The target is the molybdopterin synthase sulfur carrier subunit from Thermoplasmata.

Target sequence: MKVKLRFYSAHREIVGTREMEIEIEEKATIKDVMRKLIERYPGLRELENSTLYSLNHKYAKGDEELKDGDELAIFPPVEGG

Starting nanobody, numbered sequentially along its chain: EVQLVESGGGLVQPGGSLRLSCAASGRISNVYQMGWYRQAPGKGRELVAGINAVGEPIGYADSVKGRFTISRDNAKNTLYLQMNSLRPEDTAVYYCAFLILEEEDDDWEPKNYWGQGTLVTVSS

Backbone model:
Amino acid sequence: MKVKLRFYSAHREIVGTREMEIEIEEKATIKDVMRKLIERYPGLRELENSTLYSLNHKYAKGDEELKDGDELAIFPPVEGG
Amino acid sequence: EVQLVESGGGLVQPGGSLRLSCAASGRISNVYQMGWYRQAPGKGRELVAGINAVGEPIGYADSVKGRFTISRDNAKNTLYLQMNSLRPEDTAVYYCAFLILEEEDDDWEPKNYWGQGTLVTVSS
Repeated sequence: MKVKLRFYSAHREIVGTREMEIEIEEKATIKDVMRKLIERYPGLRELENSTLYSLNHKYAKGDEELKDGDELAIFPPVEGG
Repeated sequence: EVQLVESGGGLVQPGGSLRLSCAASGRISNVYQMGWYRQAPGKGRELVAGINAVGEPIGYADSVKGRFTISRDNAKNTLYLQMNSLRPEDTAVYYCAFLILEEEDDDWEPKNYWGQGTLVTVSS
């Protein structure tokens, strides 16, 4: 199944693009996708634990299963001063 | 436009308590993270406590663990920081921040909003 990824700020800089489409296995979760991204883009590893997710424009914790045609935004948290 | 206003700061003796509030107004939707930060004189701004969109605390600075509690109103748009057992080193300007995902030009952008700050002074 196919999902659309969108990247912001530090995640966008590391991946090198604003968005991409990726094929994933059935019942893959958001965190499964993030682990695959880290394999391809190792710089994301340091951001993993602080990464925020938006699934179809709604807050997602990361345990949610993805469906065909989903849109997933991936971005960093609020930074201090 | 989202506006954040902190309140509840003031002068308190060591060992005292204060409760800070952060009221948000304007177009409040898609809040992803909220937090309290502080900046002491001559120092950088540091994270004090964070909370996610479903009301789960995501972390506390080591210096405040066990003394401070972050929470939010279930009606949303109001963030709290309960500060107990206050110490002189807690003296700082306290700021709240919201991270909101907003639609701009047929795209969605994360935005950080900050309040103006409320002063907390812990002194005899």

Every structure and effect on binding described here is a computed estimate, presumably reasonable but not measured.

## Round 1: positions 33, 97 and 101

The nanobody first receives p.Gln33Arg, p.Ala97Ile and p.Leu101His. Its Gln33 lies against target Leu52 and Pro77 and hydrogen-bonds to the Val78 backbone, while Ala97 and Leu101 graze target Val78 and Ser54, respectively.

The set is predicted to be strongly deleterious, so the starting design remains the running best. No reliable complex emerges, perhaps because a long, charged arginine suits the nonpolar patch poorly.

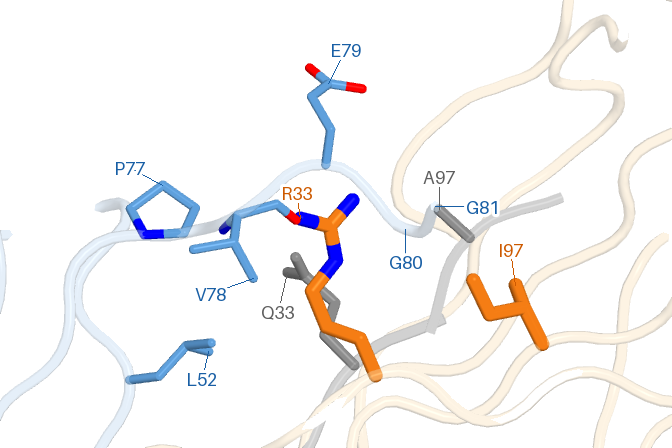
Substitutions p.Gln33Arg and p.Ala97Ile, with old side chains gray and new ones orange, near target Leu52, Pro77 and Val78 in blue. Throughout, dashed lines are the polar contacts of just the one model drawn; some don't hold up in repeat predictions, and the text doesn't count them.

## Round 2: positions 32, 53 and 107

Next come p.Tyr32His, p.Ala53Lys and p.Asp107Leu. Binder Tyr32 hydrogen-bonds to target Ser54 and contacts Lys58, Tyr59 and Phe75. Ala53 also meets target Tyr59, and Asp107 forms salt bridges with target Arg6 and Arg18.

The variant ranks far lower and is dropped. Its placement is uncertain, but leucine cannot pair with arginine, which is one plausible cost.

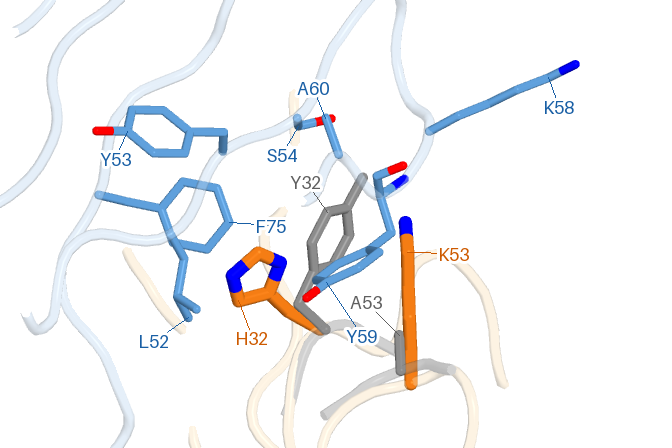
Substitutions p.Tyr32His and p.Ala53Lys, laid onto the earlier pose beside target Ser54, Tyr59 and Phe75.

## Round 3: positions 28, 31 and 101

This round combines p.Ile28Val, p.Val31Ile and p.Leu101Met. The two CDR1 residues make no persistent target contact, and Leu101 in CDR3 only brushes target Ser54.

Predicted affinity rises, and the variant becomes the running best. Met101 now reaches target Phe75, while binder Val28 and Ile31 lack steady contacts. Flexible, polarizable methionine suits aromatic rings and may explain the gain, although its effect is not isolated.

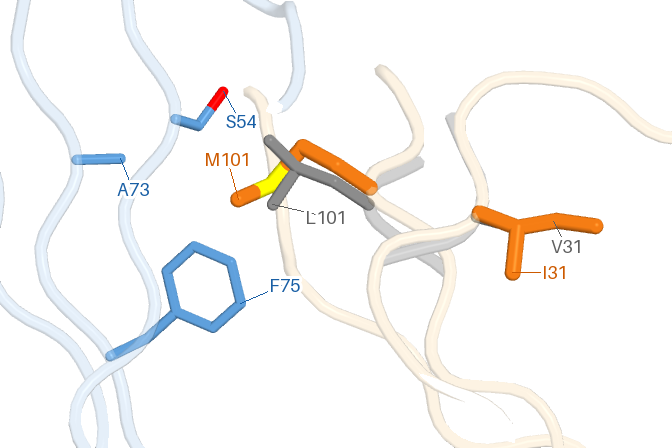
Substitutions p.Leu101Met and p.Val31Ile, with target Ser54, Ala73 and Phe75.

## Round 4: positions 101, 108 and 110

CDR3 takes p.Met101Val, p.Trp108Tyr and p.Pro110Leu. Met101 touches target Phe75, and Pro110 rests against target Tyr8 and Phe75. Trp108 leans on and hydrogen-bonds to target His57, while its backbone bonds to target Tyr8.

A large predicted loss leaves the running best unchanged. With no dependable structure, one can only infer that reshaping these side chains together spoils the loop's fit against the target's rings.

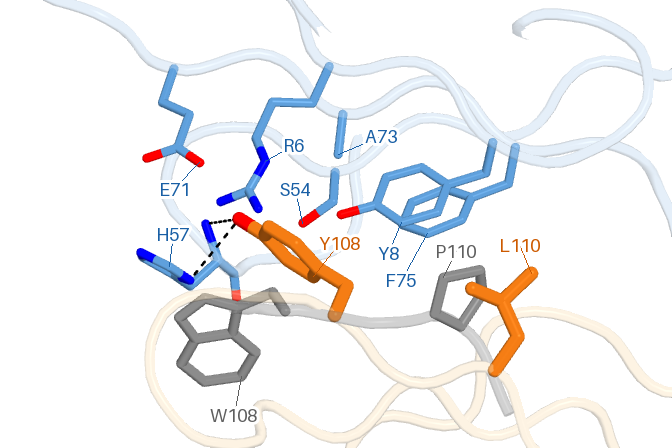
Substitutions p.Trp108Tyr and p.Pro110Leu, near target Tyr8, His57 and Phe75.

## Round 5: positions 30, 99 and 101

The substitutions are p.Asn30Asp, p.Leu99Phe and p.Met101Ile. In the running best, Asn30 hydrogen-bonds to the backbone of target His57. Leu99 nestles among target Leu52, Phe75, Pro77 and Val78, sharing Phe75 with binder Met101.

The combination is expected to hurt badly and is discarded. No clear binding mode is found. A rigid phenyl ring may be too bulky for the space that leucine fills.

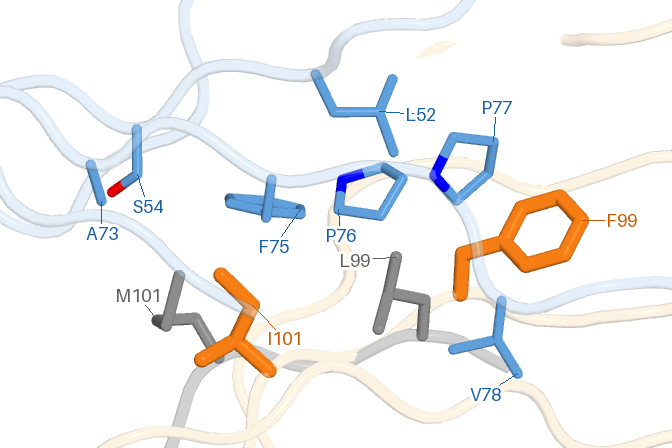
Substitutions p.Leu99Phe and p.Met101Ile, with target Leu52, Phe75, Pro77 and Val78.

## Round 6: positions 30, 98 and 107

Here p.Asn30Leu joins p.Phe98Met and p.Asp107Glu. Asn30 bonds to the target's His57 backbone, Phe98 skims target Val78, and Asp107 currently pairs with target Arg6.

Predicted affinity falls sharply, and nothing is kept. Leu30 loses the hydrogen bond, Met98 remains marginal, and Glu107 pairs with target Arg18 instead. The lost bond or the shifted salt bridge could be responsible, since glutamate preserves charge but alters reach.

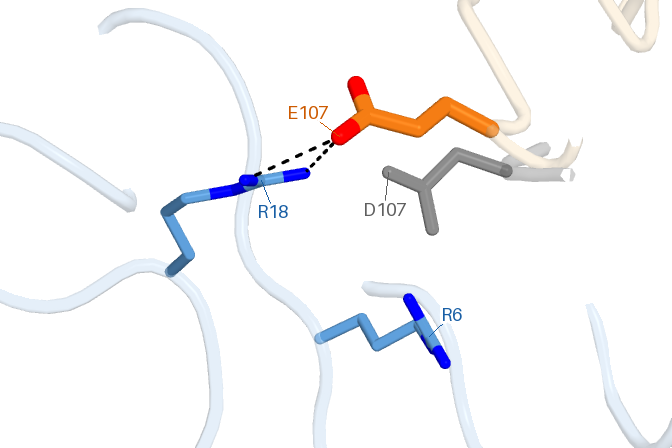
Substitution p.Asp107Glu, with target Arg6 and Arg18.

## Round 7: positions 32, 107 and 110

This variant carries p.Tyr32Leu, p.Asp107Gln and p.Pro110Glu. Besides its original contacts, Tyr32 in the running best hydrogen-bonds to the target backbone at His57, Lys58 and Tyr59. Asp107 pairs with target Arg6, and Pro110 meets target Tyr8 and Phe75.

It ranks far below the running best and cannot be placed reliably. Glutamine removes a complementary charge, and glutamate brings an acid to an aromatic surface, so the loss need not come from binder Leu32.

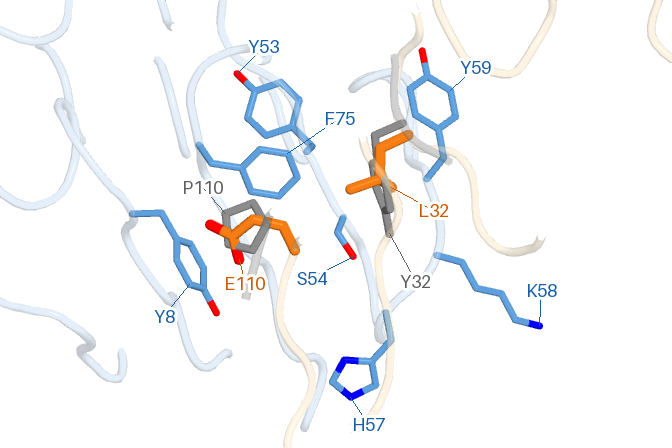
Substitutions p.Tyr32Leu and p.Pro110Glu, near target Tyr8, Tyr59 and Phe75.

## Round 8: positions 32, 107 and 109

Now p.Tyr32Lys accompanies p.Asp107Phe and p.Glu109Ala. Tyr32 occupies the patch around target Ser54, Tyr59 and Phe75, Asp107 bridges to target Arg6, and Glu109 lies along target Tyr8.

These substitutions are predicted to be highly deleterious and are set aside. The complex is poorly defined. Removing two acids and adding a lysine plausibly disfavors a target surface bearing Arg6, Arg18 and Lys58.

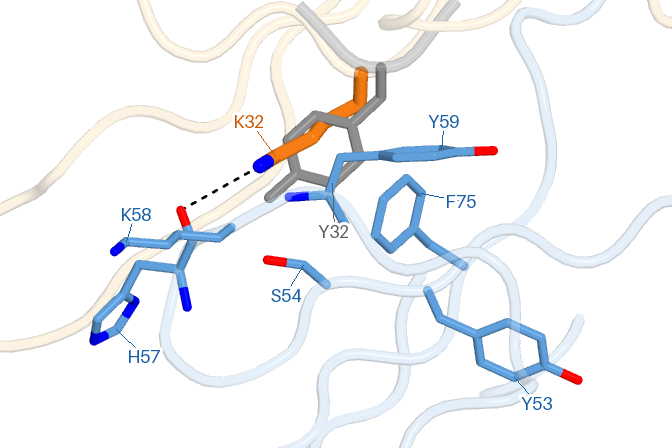
Substitution p.Tyr32Lys, beside target Ser54, Lys58, Tyr59 and Phe75.

## Round 9: positions 32, 98 and 101

The next set is p.Tyr32Gln, p.Phe98Ile and p.Met101Arg. The hydrogen-bonded Tyr32 shares target Phe75 with binder Met101, while Phe98 scarcely reaches target Val78.

The predicted loss is large, and the running best stands. Gln32 touches target Tyr59 and Phe75 without tyrosine's hydrogen bonds, and Ile98 stays peripheral. Arg101 contacts target Phe75 and bonds to Tyr8 and Ser54. Binder Asp107 gains a backbone bond to target Tyr8, but binder Trp108 loses its bonds to Tyr8 and His57. The new hydrogen bonds apparently fail to repay those displaced.

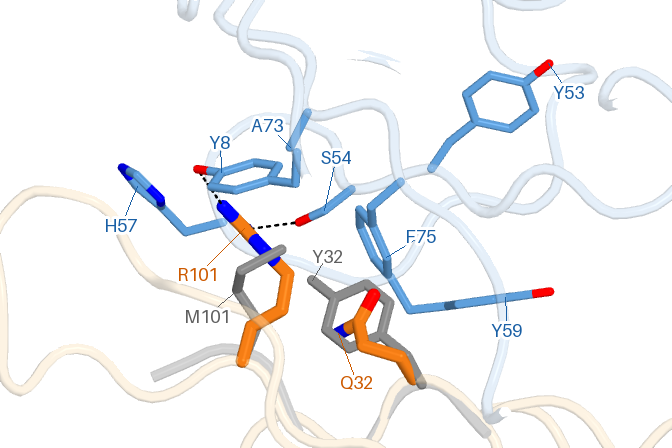
Substitutions p.Tyr32Gln and p.Met101Arg, with target Tyr8, Ser54, Tyr59 and Phe75.

## Round 10: positions 30 and 54

This round pairs p.Asn30Asp with p.Val54Leu. Asn30 bonds to the backbone of target His57, and Val54 in CDR2 touches target Tyr59.

The pair is predicted to be roughly neutral and is not carried forward. Asp30 retains only a glancing contact, and Leu54 still meets Tyr59. The Asn30 hydrogen bond therefore seems dispensable, which points toward the other substitutions in rounds 5 and 6.

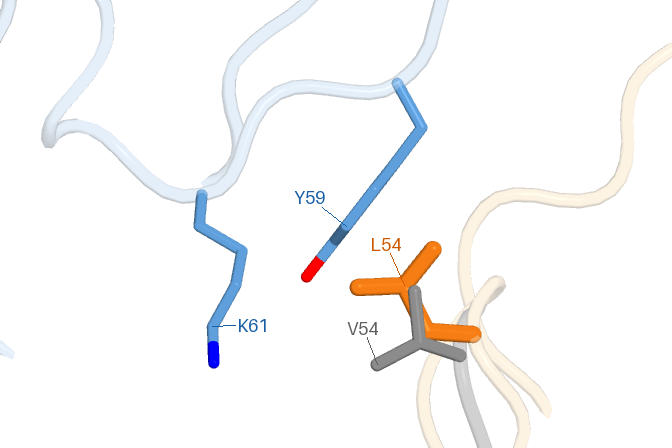
Substitution p.Val54Leu, near target Tyr59 and Lys61.

## Round 11: positions 99, 107 and 112

CDR3 receives p.Leu99Met, p.Asp107Ile and p.Asn112Phe. Leu99 sits among target Leu52, Phe75, Pro77 and Val78, Asp107 pairs with target Arg6, and Asn112 adjoins target Val78.

Predicted affinity falls steeply, so the variant is abandoned. No trustworthy arrangement shows why, but extra hydrophobic surface may not compensate for a lost salt bridge and altered shape.

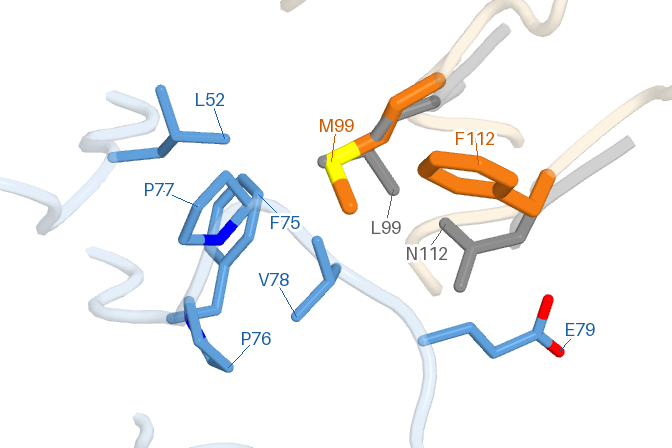
Substitutions p.Leu99Met and p.Asn112Phe, with target Leu52, Phe75 and Val78.

## Round 12: positions 32 and 58

The substitutions are p.Tyr32Ile and p.Ile58Thr. Tyr32 hydrogen-bonds to target Ser54 and the His57 to Tyr59 backbone, and also touches Phe75. Binder Ile58 has no lasting target contact.

The pair is predicted to be beneficial and enters the running best. Ile32 gives up the hydrogen bonds, keeps target Tyr59 and Phe75, and adds Leu52, while Thr58 makes no steady contact. Binder Met101 gains target Ser54, although Gln33 loses its bond to target Val78, Leu99 leaves target Pro77, and Trp114 leaves target Glu79. A snug nonpolar fit may matter more here than hydrogen bonding. The contrast with leucine in round 7 could reflect different branching or the accompanying substitutions.

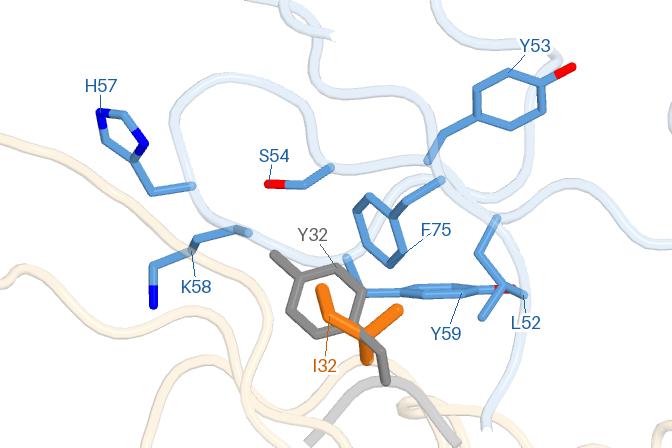
Substitution p.Tyr32Ile, among target Leu52, Ser54, Tyr59 and Phe75.

## Round 13: positions 54, 109 and 112

Next are p.Val54Asp, p.Glu109Gly and p.Asn112Asp. Val54 meets target Tyr59, Glu109 now forms a salt bridge with target Arg18, and Asn112 touches target Val78.

The variant ranks higher and takes over as the running best. Both aspartates keep their predecessors' contacts, Gly109 only grazes target Tyr8, and binder Met101 extends to target His57. The contacts do not readily explain a gain despite a lost salt bridge, though glycine may let CDR3 settle more comfortably.

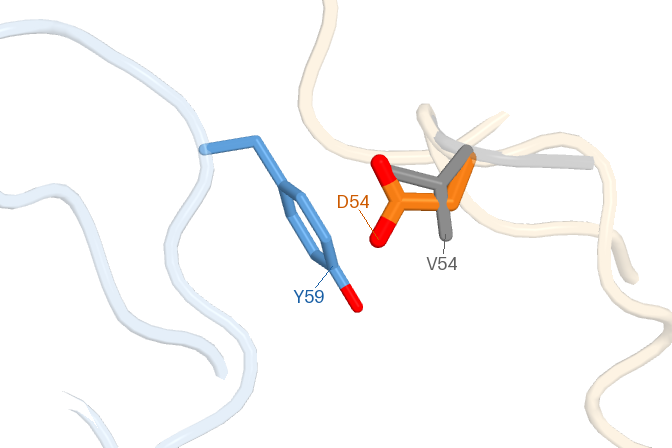
Substitution p.Val54Asp, beside target Tyr59.

## Round 14: positions 31, 54 and 109

This round applies p.Ile31Val, p.Asp54Thr and p.Gly109Pro. Ile31 brushes target Tyr59, Asp54 rests against it, and Gly109 lightly touches target Tyr8.

Together they are expected to hurt greatly, and none is retained. The binding mode is unresolved. Proline restricts the backbone far more than glycine and might distort the loop between binder Trp108 and Pro110.

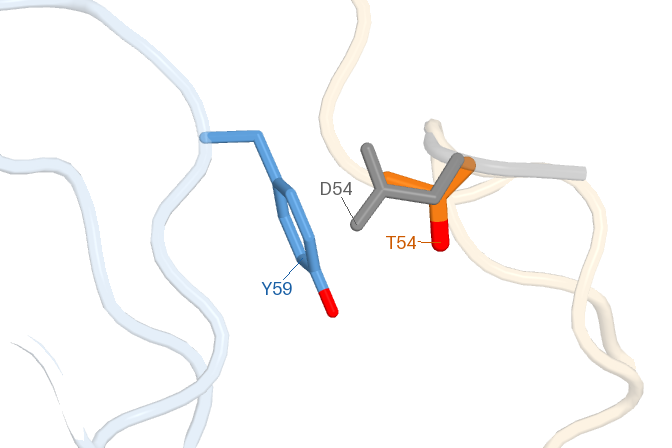
Substitution p.Asp54Thr, beside target Tyr59.

## Round 15: positions 31, 52 and 112

Here the binder takes p.Ile31Leu, p.Asn52Glu and p.Asp112Pro. Ile31 skims target Tyr59, Asn52 contacts and hydrogen-bonds to it, and Asp112 lies against target Val78.

Predicted affinity is essentially unchanged, so the running best stays. All three contacts persist. Glu52 also reaches target Leu52, binder Gln33 touches target Pro77, and binder Asp54 bonds to target Tyr59. These positions seem tolerant, and extra contacts do not guarantee a higher rank.

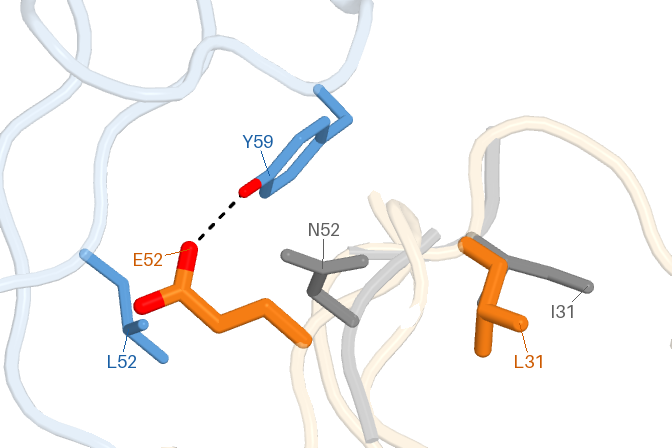
Substitutions p.Asn52Glu and p.Ile31Leu, with target Leu52 and Tyr59.

## Round 16: positions 32, 54 and 108

Two reversions, p.Ile32Tyr and p.Asp54Val, accompany p.Trp108Phe. Ile32 contacts target Leu52, Tyr59 and Phe75, Asp54 meets target Tyr59, and Trp108 bonds to target Tyr8 and His57.

The result is a large predicted loss, and the set is rejected. Tyr32 recovers bonds to target Ser54 and the Tyr59 backbone, Val54 keeps its contact, and binder Gln33 and Leu99 regain contacts around target Pro77. However, Phe108 cannot hydrogen-bond to target His57 through its ring, and Met101 withdraws from target Ser54 and His57. Both those losses and the reversions may contribute.

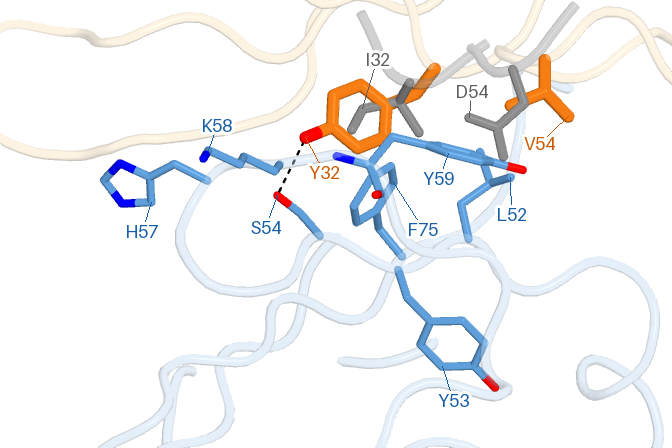
Substitutions p.Ile32Tyr and p.Asp54Val, near target Leu52, Ser54, Tyr59 and Phe75.

## The design and its interface

The overall best comes from round 13. It carries p.Ile28Val, p.Val31Ile, p.Tyr32Ile, p.Val54Asp, p.Ile58Thr, p.Leu101Met, p.Glu109Gly and p.Asn112Asp, and ranks far above the start, with a confidently predicted interface.

Final sequence: EVQLVESGGGLVQPGGSLRLSCAASGRVSNIIQMGWYRQAPGKGRELVAGINADGEPTGYADSVKGRFTISRDNAKNTLYLQMNSLRPEDTAVYYCAFLIMEEEDDDWGPKDYWGQGTLVTVSS

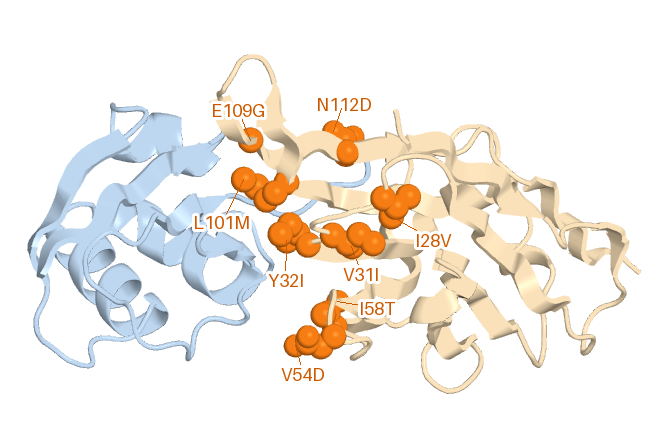
The final complex, with the target pale blue, the binder pale orange and side chains that differ from the start as orange spheres.

The predictions favor nonpolar side chains around target Phe75, supplied by binder Ile32, Leu99, Met101 and Pro110. Beside them, they favor Asp107 facing target Arg6 and Arg18, and Trp108 offering target His57 both a ring and a hydrogen bond. Framework Tyr37, Arg45 and Trp114 hold the target's tail from Val78 to Gly81, though they are never varied. Binder positions 52 and 54, against target Tyr59, and 112, against target Val78, accept more than one kind of side chain.

Because substitutions always come in groups, the cautions are inferences. The predictions discourage histidine, lysine or glutamine at binder position 32, replacing Leu99, Asp107, Trp108 or Pro110, and stiffening position 109 with proline. They favor preserving the nonpolar fit and its polar anchors over simply adding hydrogen bonds.